# Shaping a Nanobody Against the ATP Synthase Epsilon Chain

A proline sits in a short loop between two strands of the ATP synthase epsilon chain from Bacillota, offering a binder both a nonpolar ring and a backbone oxygen. The neighbouring strands of this target display a mixture of hydrophobic and charged side chains. Our binder is a nanobody of 113 residues that is modelled across both the loop and the strands.

Target sequence: MPEKPQTKRIWLEVVTPSKLELRKEVEYVVVPTIDGIIGILPGHIRLMTPLATGVLRYKIDNQDYYMAVSEGYLEVTPHKVIVLAEAADLPEEIDVQQALAEKRKAEAEMYKPFSQNMEIALSRAISKLEVARKTGQKIE

Starting nanobody sequence: EVQLVESGGGVVQPGGSLRLSCVASRITFSENAMAWYRQTPGNQRDWLATISPYGLTLYADSVKGRFTVSRDNAKNTVYLQMNSLRPEDTALYYCRDLTDDYWGQGTLVTVSS

Modelled complex:
Amino acid sequence: MPEKPQTKRIWLEVVTPSKLELRKEVEYVVVPTIDGIIGILPGHIRLMTPLATGVLRYKIDNQDYYMAVSEGYLEVTPHKVIVLAEAADLPEEIDVQQALAEKRKAEAEMYKPFSQNMEIALSRAISKLEVARKTGQKIE
Amino acid sequence: EVQLVESGGGVVQPGGSLRLSCVASRITFSENAMAWYRQTPGNQRDWLATISPYGLTLYADSVKGRFTVSRDNAKNTVYLQMNSLRPEDTALYYCRDLTDDYWGQGTLVTVSS
Repeated sequence: MPEKPQTKRIWLEVVTPSKLELRKEVEYVVVPTIDGIIGILPGHIRLMTPLATGVLRYKIDNQDYYMAVSEGYLEVTPHKVIVLAEAADLPEEIDVQQALAEKRKAEAEMYKPFSQNMEIALSRAISKLEVARKTGQKIE
Repeated sequence: EVQLVESGGGVVQPGGSLRLSCVASRITFSENAMAWYRQTPGNQRDWLATISPYGLTLYADSVKGRFTVSRDNAKNTVYLQMNSLRPEDTALYYCRDLTDDYWGQGTLVTVSS
């Protein structure tokens, strides 16, 4: 079956207050938003929507990559995806023991009146741990 | 060469307002995310606000509702409107190009009676 895949690419930029975390040409990106998880292919129409805390996935050369993202906005044009996030963590930036401690702290606060800060903190920790698991890091 | 030049700093009474400007010397300004930070002596720079190329904004909790970031891409300028200023807002204020990682030299804001 002689089909030669034509791989179109779109720029993915992930920006936090501290730095540009990622700038890569990717085959697609899957982004958590407040309205659900959406997939963005090259040539996507313009879209601007709030980001949800979760796991961002992108593909390069038929290989999946992952990073944790937290709170922000997604900006899409036909040629570029900008993720403007309050926090973002590549797999190599995740300290699994620290993420486990953050998760335990957020869970311990669940007996108090709920606050949005505790729910966000738990989601951030879970997202970091999921990225670590998907990229082969050992979680204890 | 890229230069970011902040201006608009000065001395203001508590409760007052100032508008900071940051002018960029590159024609690619309109494609870049820009941010404001501030620094007090002996401390690391604190992030305040970020603005995307298309005008989406993020704010630190400490300044939400008091500070507004905006941009004019035709003038290669980003602004920080600071209202209801407090003595703890006294700092050196920096503009940063987050996309290409350039910093300005800063403009001093002093809030005192």

All structures and outcomes described here are computed predictions, and none has been checked by experiment. Residues are numbered sequentially along each chain, not by an antibody scheme.

The proline is the target's Pro17. The nanobody meets it with two framework residues, Trp47 lying against it and Tyr37 hydrogen bonding to its backbone. In the binder's CDR3 loop, Arg96 bonds to the backbone of target Ser18, Leu98 touches Val15, and Asp100 forms a salt bridge with Arg23. The binder's CDR2 spreads over the strands, where Thr50 rests on target Leu84, Ser52 bonds to Glu75, and Pro53, Tyr54, Leu56 and Leu58 add further packing.

Each mutant is made from the best design so far, called the current lead, and is compared with it.

## 1. Leu58→Ile

Should the binder carry Leu58→Ile, its affinity for the target is predicted to fall. Leu58, in CDR2, lies against the target's Tyr73, Leu84 and Glu86. Isoleucine is equally large and similarly hydrophobic, but it branches at the β-carbon, nearer the backbone, which may spoil the fit. The mutant cannot be placed reliably on the target, so that explanation remains an inference. The starting design stays as the current lead.

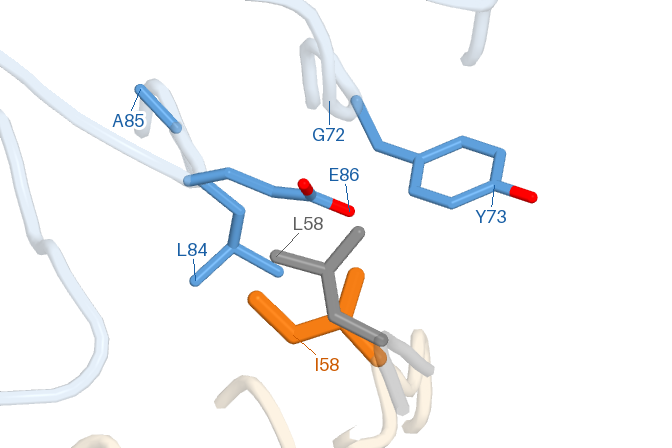
Leu58→Ile near target Tyr73, Leu84 and Glu86, with the old side chain in gray, the new one in orange and target residues in blue. Dashes in these pictures mark polar contacts in a single prediction; the text follows the consensus of the predictions, so the two can differ.

## 2. Asp100→Leu

For the Asp100→Leu mutant, predicted binding is about the same as for the current lead. The mutation removes the CDR3 salt bridge to target Arg23, and leucine finds no lasting partner in its place. Elsewhere, two hydrogen bonds appear, from the backbone of binder Glu31 to target Lys80 and from the backbone of binder Tyr54 to target Glu75. These may offset the loss, or the salt bridge may contribute little to begin with. The mutation is not kept.

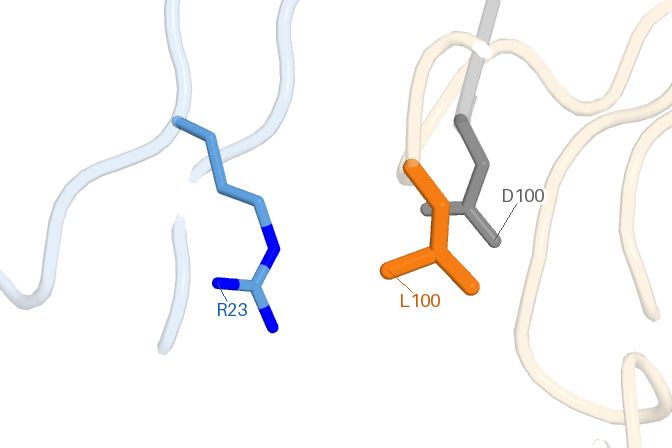
Asp100→Leu beside the target's Arg23.

## 3. Leu58→Phe

Following Leu58→Phe, modelled binding to the target is reduced. Phenylalanine preserves the hydrophobic character of the position, but its ring is larger and more rigid than the leucine that fits against target Tyr73, Leu84 and Glu86. No dependable arrangement of the complex emerges, so we can only suspect that the ring is hard to accommodate. Leu58 stays.

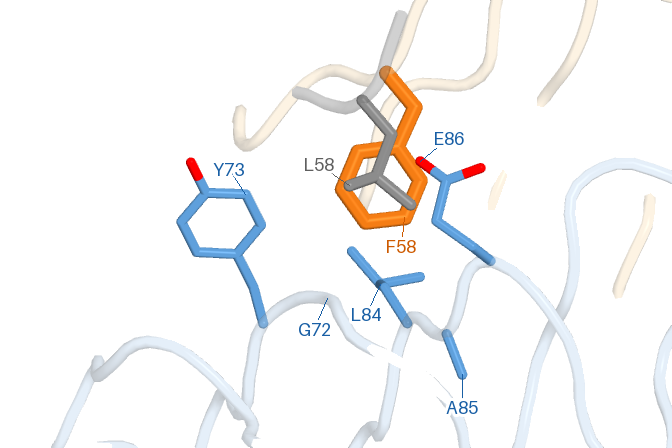
Leu58→Phe among target residues Gly72, Tyr73, Leu84, Ala85 and Glu86.

## 4. Tyr54→Arg

With Tyr54→Arg, the nanobody is predicted to rank above the current lead as a binder. The CDR2 tyrosine lies against target Arg46, Met48, Glu75 and Thr77. Arginine keeps the packing with Met48 and Glu75 and adds a hydrogen bond from its backbone to Glu75, while binder Leu98 gains a contact with target Lys19.

The new side chain also brings a positive charge close to target Arg46, which is ordinarily unfavorable. One plausible reading is that removing the aromatic ring lets the backbone settle well enough to outweigh this cost. The mutant becomes the current lead.

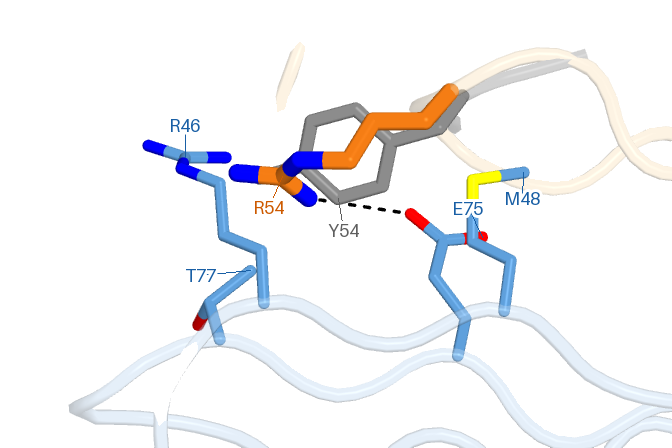
Tyr54→Arg with the target's Arg46, Met48, Glu75 and Thr77.

## 5. Leu58→Asp

Against the target, the Leu58→Asp mutant is predicted to perform far worse than the current lead. In that lead, Leu58 covers target Tyr73, Leu84 and Ala85, a largely nonpolar patch. Aspartate is shorter, is costly to strip of water, and could be repelled by nearby target Glu86. It probably matches the patch in neither shape nor polarity, although its contacts cannot be assigned with confidence. The mutation is discarded.

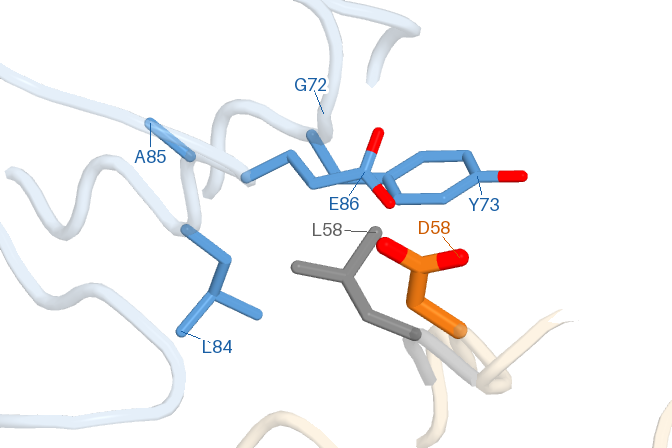
Leu58→Asp alongside target Tyr73, Leu84, Ala85 and Glu86.

## 6. Leu58→Ile in the Arg54 background

Should the binder carry Leu58→Ile now that Arg54 is present, its computed affinity drops sharply. Leucine's contacts with target Tyr73, Leu84 and Ala85 again give way to a complex too uncertain to interpret. Seeing the same direction of change in two backgrounds strengthens the inference that this position depends on shape as well as hydrophobicity. The current lead is unchanged.

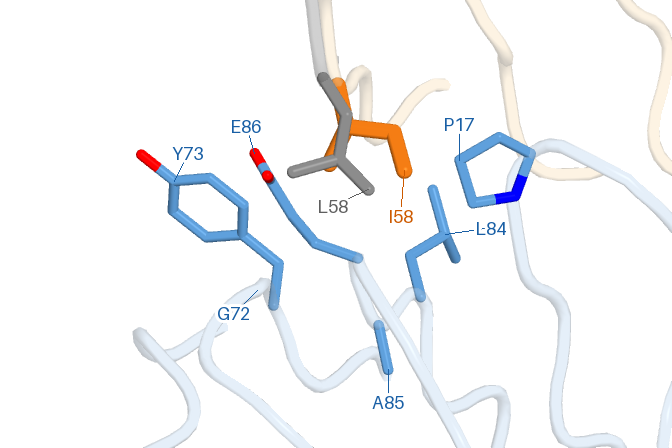
Leu58→Ile with target Pro17, Tyr73, Leu84 and Ala85.

## 7. Leu56→Ile

For the Leu56→Ile mutant, the interface is expected to be much weaker. Leu56, also in CDR2, nestles against target Met48, Tyr73 and Glu75. Moving the branch toward the backbone may shorten its reach across these residues or crowd the binder's own main chain. With no trustworthy placement of the mutant, the two possibilities cannot be separated. Leu56 is retained.

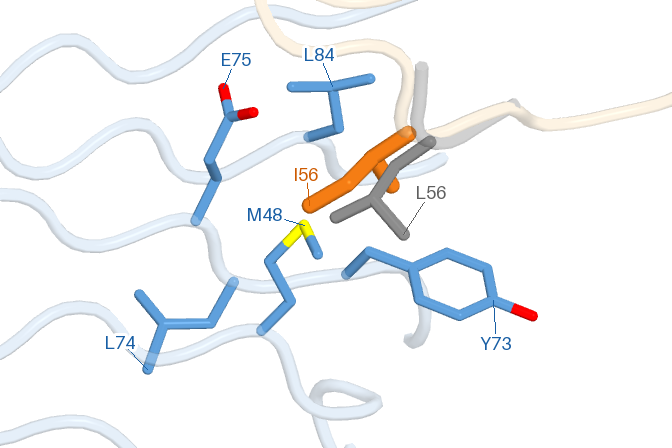
Leu56→Ile near the target's Met48, Tyr73 and Glu75.

## 8. Leu58→Phe in the Arg54 background

Following Leu58→Phe in the lead carrying Arg54, predicted binding is greatly reduced. An aromatic ring might seem a natural partner for target Tyr73, yet once more no convincing complex replaces the one in which leucine touches Tyr73, Leu84 and Ala85. Extra nonpolar surface apparently cannot make up for a different shape. The mutation is set aside.

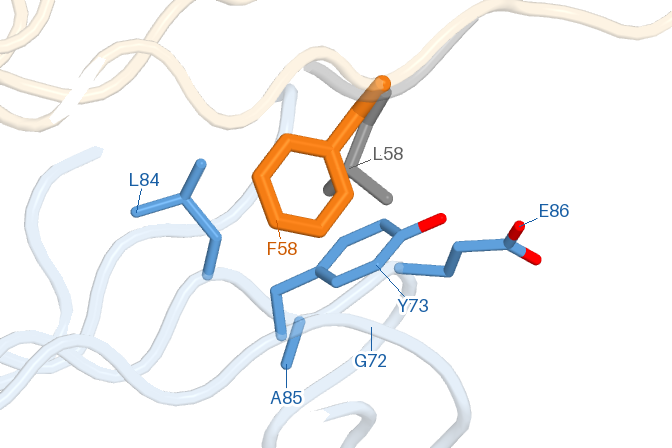
Leu58→Phe, with the mutant laid onto the earlier design's pose beside target Tyr73, Leu84 and Ala85.

## 9. Leu98→Ile

With Leu98→Ile, the nanobody is predicted to rank far above the current lead. This CDR3 residue touches target Val15 and Lys19 both before and after the mutation, so its partners do not explain the gain. The β-branched side chain may sit more snugly on these residues, which flank the Pro17 loop, or it may steady CDR3.

The exchange that is costly at positions 56 and 58 is thus favorable here, a reminder that a conservative mutation must be judged in its own surroundings. The current lead now carries Arg54 and Ile98.

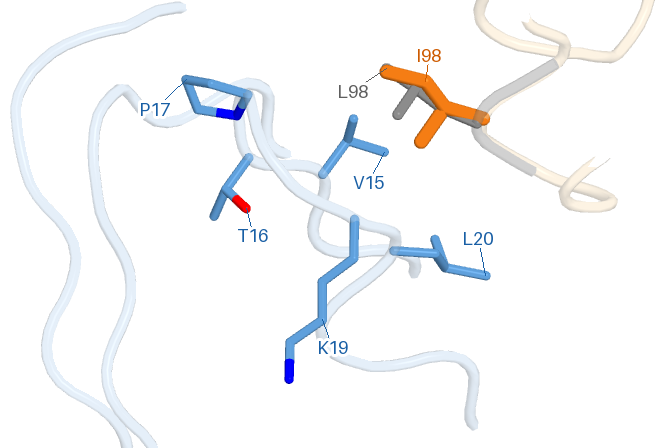
Leu98→Ile beside target Val15, Thr16, Pro17, Lys19 and Leu20.

## 10. Pro53→Lys

Against the target, the Pro53→Lys mutant is expected to perform much worse than the current lead. Pro53 rests on target Ile82, and its ring restricts the CDR2 backbone. Lysine gives up that compact shape and restraint, and may also bring its positive charge near target Lys80. These are possible causes only, since the mutant's position on the target is unresolved. Pro53 stays.

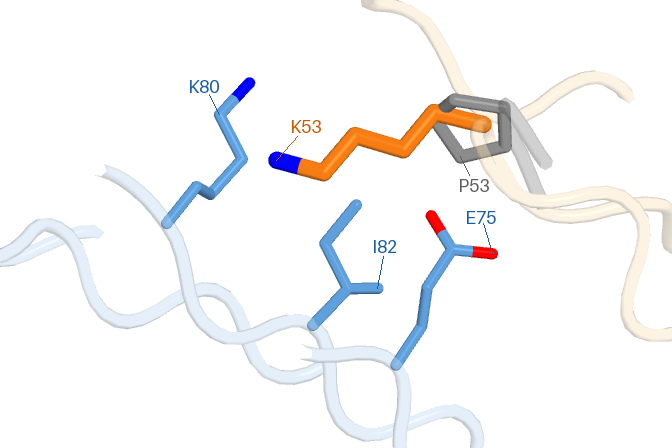
Pro53→Lys, superimposed on the earlier design's pose, with target Glu75, Lys80 and Ile82.

## 11. Pro53→Glu

Should the binder carry Pro53→Glu, its predicted affinity falls steeply. Glutamate forms a salt bridge with target Lys80, but it also approaches the like charge of target Glu13 and does not reproduce proline's packing on Ile82.

The disturbance spreads beyond the mutated residue. Binder Arg54 loses its contact with target Met48 and its backbone bond to Glu75, and the current lead's bond from the Glu31 backbone to target Lys80 disappears. A new ion pair seems poor compensation for the loop geometry that proline supports. The mutation is rejected.

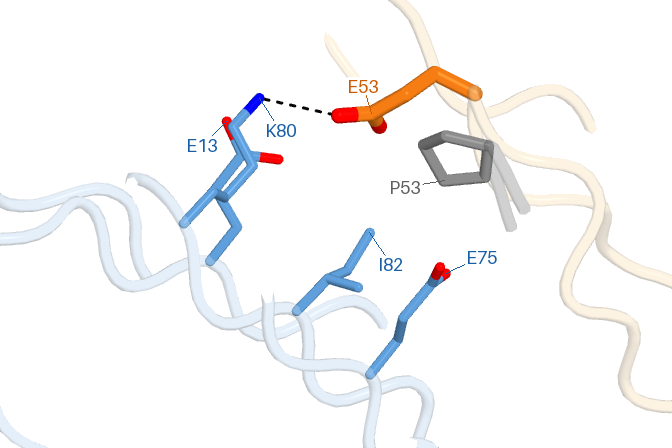
Pro53→Glu among the target's Glu13, Glu75, Lys80 and Ile82.

## 12. Leu56→Tyr

For the Leu56→Tyr mutant, modelled binding is far worse. Tyrosine keeps leucine's contacts with target Met48, Tyr73 and Glu75 and even adds hydrogen bonds to the backbone of Met48 and Thr49, while the backbone bond from binder Glu31 to target Lys80 is lost.

These changes do not readily account for so large a decline. The bulky ring may shift the binder from its preferred seating, and added hydrogen bonds evidently do not guarantee a better design. The current lead keeps Leu56.

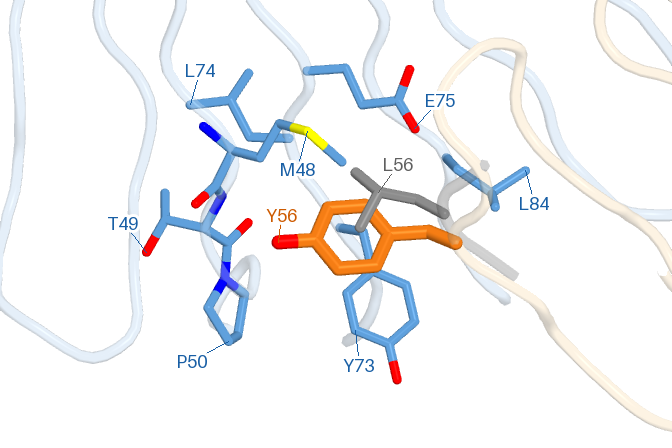
Leu56→Tyr with target Met48, Thr49, Tyr73 and Glu75.

## 13. Pro53→Thr

Following Pro53→Thr, computed binding is strongly reduced. Threonine is small and neutral, yet no reliable complex is obtained when it replaces the proline lying on target Ile82. Charge and length therefore cannot explain all the losses at this position. What lysine, glutamate and threonine share is the absence of proline's ring, which suggests that its rigidity, its fit on Ile82, or both are important. The mutation is not carried forward.

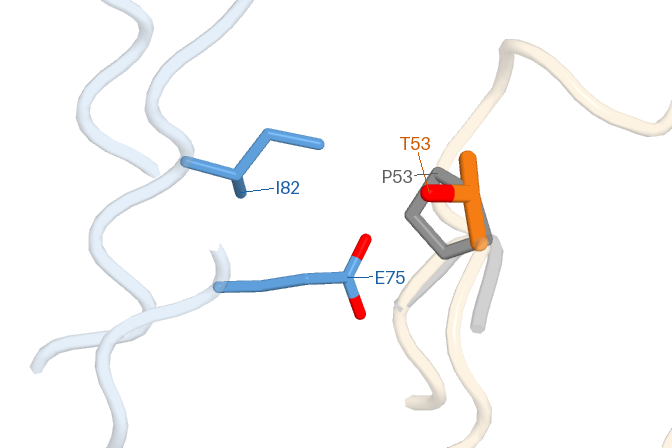
Pro53→Thr, overlaid on the earlier design's pose, next to target Glu75 and Ile82.

## 14. Arg54→Gly

With Arg54→Gly, the nanobody is expected to rank above the current lead as a binder. Glycine surrenders the packing against target Met48 and Glu75, but it keeps the backbone hydrogen bond to Glu75 and removes the positive charge beside target Arg46. Binder Leu58 also gains a contact with target Glu86.

Taken together, the steps from tyrosine to arginine to glycine suggest that this position contributes mainly through its backbone. Glycine's conformational freedom may also ease the turn after Pro53. This mutant, with Gly54 and Ile98, becomes the current lead.

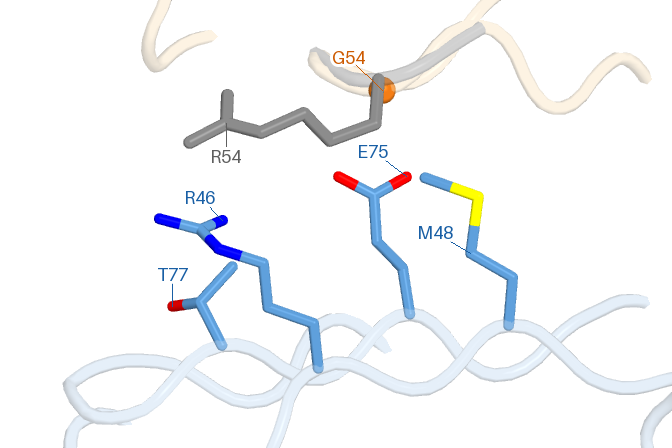
Arg54→Gly near the target's Arg46, Met48, Glu75 and Thr77.

## 15. Leu56→Met

Against the target, the Leu56→Met mutant is predicted to perform on par with the current lead. Methionine maintains contact with target Met48 and Tyr73, though no longer with Glu75. Its flexible, unbranched chain can probably adapt to the space leucine occupies, as β-branched isoleucine and bulky tyrosine seem unable to do. With no clear gain, Leu56 is kept.

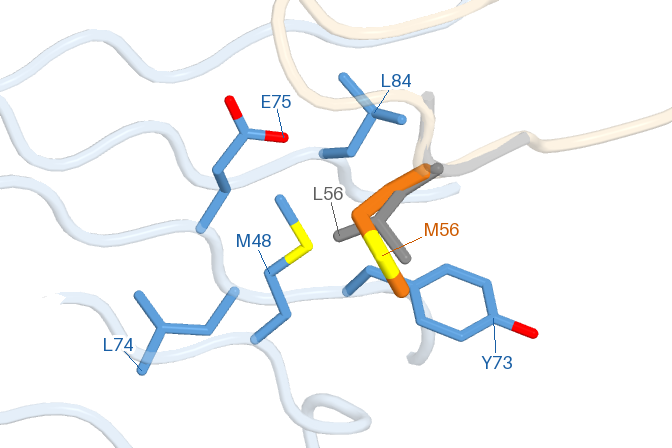
Leu56→Met beside target Met48, Tyr73 and Glu75.

## The final design and the target's preferences

The best design is mutant 14. It differs from the starting nanobody by Tyr54→Gly, reached by way of arginine, and by Leu98→Ile. It is predicted to bind far better than the start, and its interface is modelled with confidence.

Final nanobody sequence: EVQLVESGGGVVQPGGSLRLSCVASRITFSENAMAWYRQTPGNQRDWLATISPGGLTLYADSVKGRFTVSRDNAKNTVYLQMNSLRPEDTALYYCRDITDDYWGQGTLVTVSS

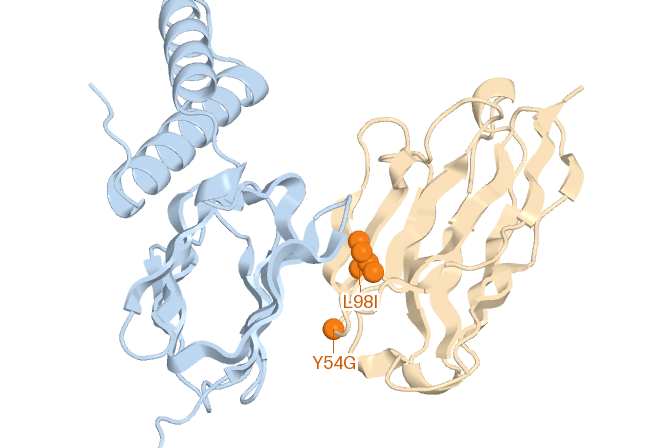
The whole final complex, with the target in pale blue, the binder in pale orange and the Tyr54→Gly and Leu98→Ile changes as orange spheres.

The predictions favor a binder that holds the target's Pro17 loop while fitting closely over the adjacent strands. Binder Tyr37, Trp47 and Arg96 engage the loop, and Glu31, Ala33, Thr50 and Ser52 reach target Lys80, Val15, Leu84 and Glu75, respectively. None of these is varied here, so their individual importance is unknown. In CDR3, isoleucine is strongly preferred to leucine at position 98, against target Val15 and Lys19, whereas the Asp100 salt bridge appears dispensable.

In CDR2, the predictions favor proline at 53 on target Ile82, followed by glycine at 54 with its backbone bonded to target Glu75. Position 56 calls for leucine or methionine against target Met48 and Tyr73, and position 58 for leucine against target Tyr73 and Leu84. The changes to avoid are replacing Pro53, putting isoleucine or an aromatic ring at 56 or 58, and introducing a negative charge at 58. On this surface, predicted binding appears to depend more on side-chain shape and backbone fit than on added bulk or extra polar contacts.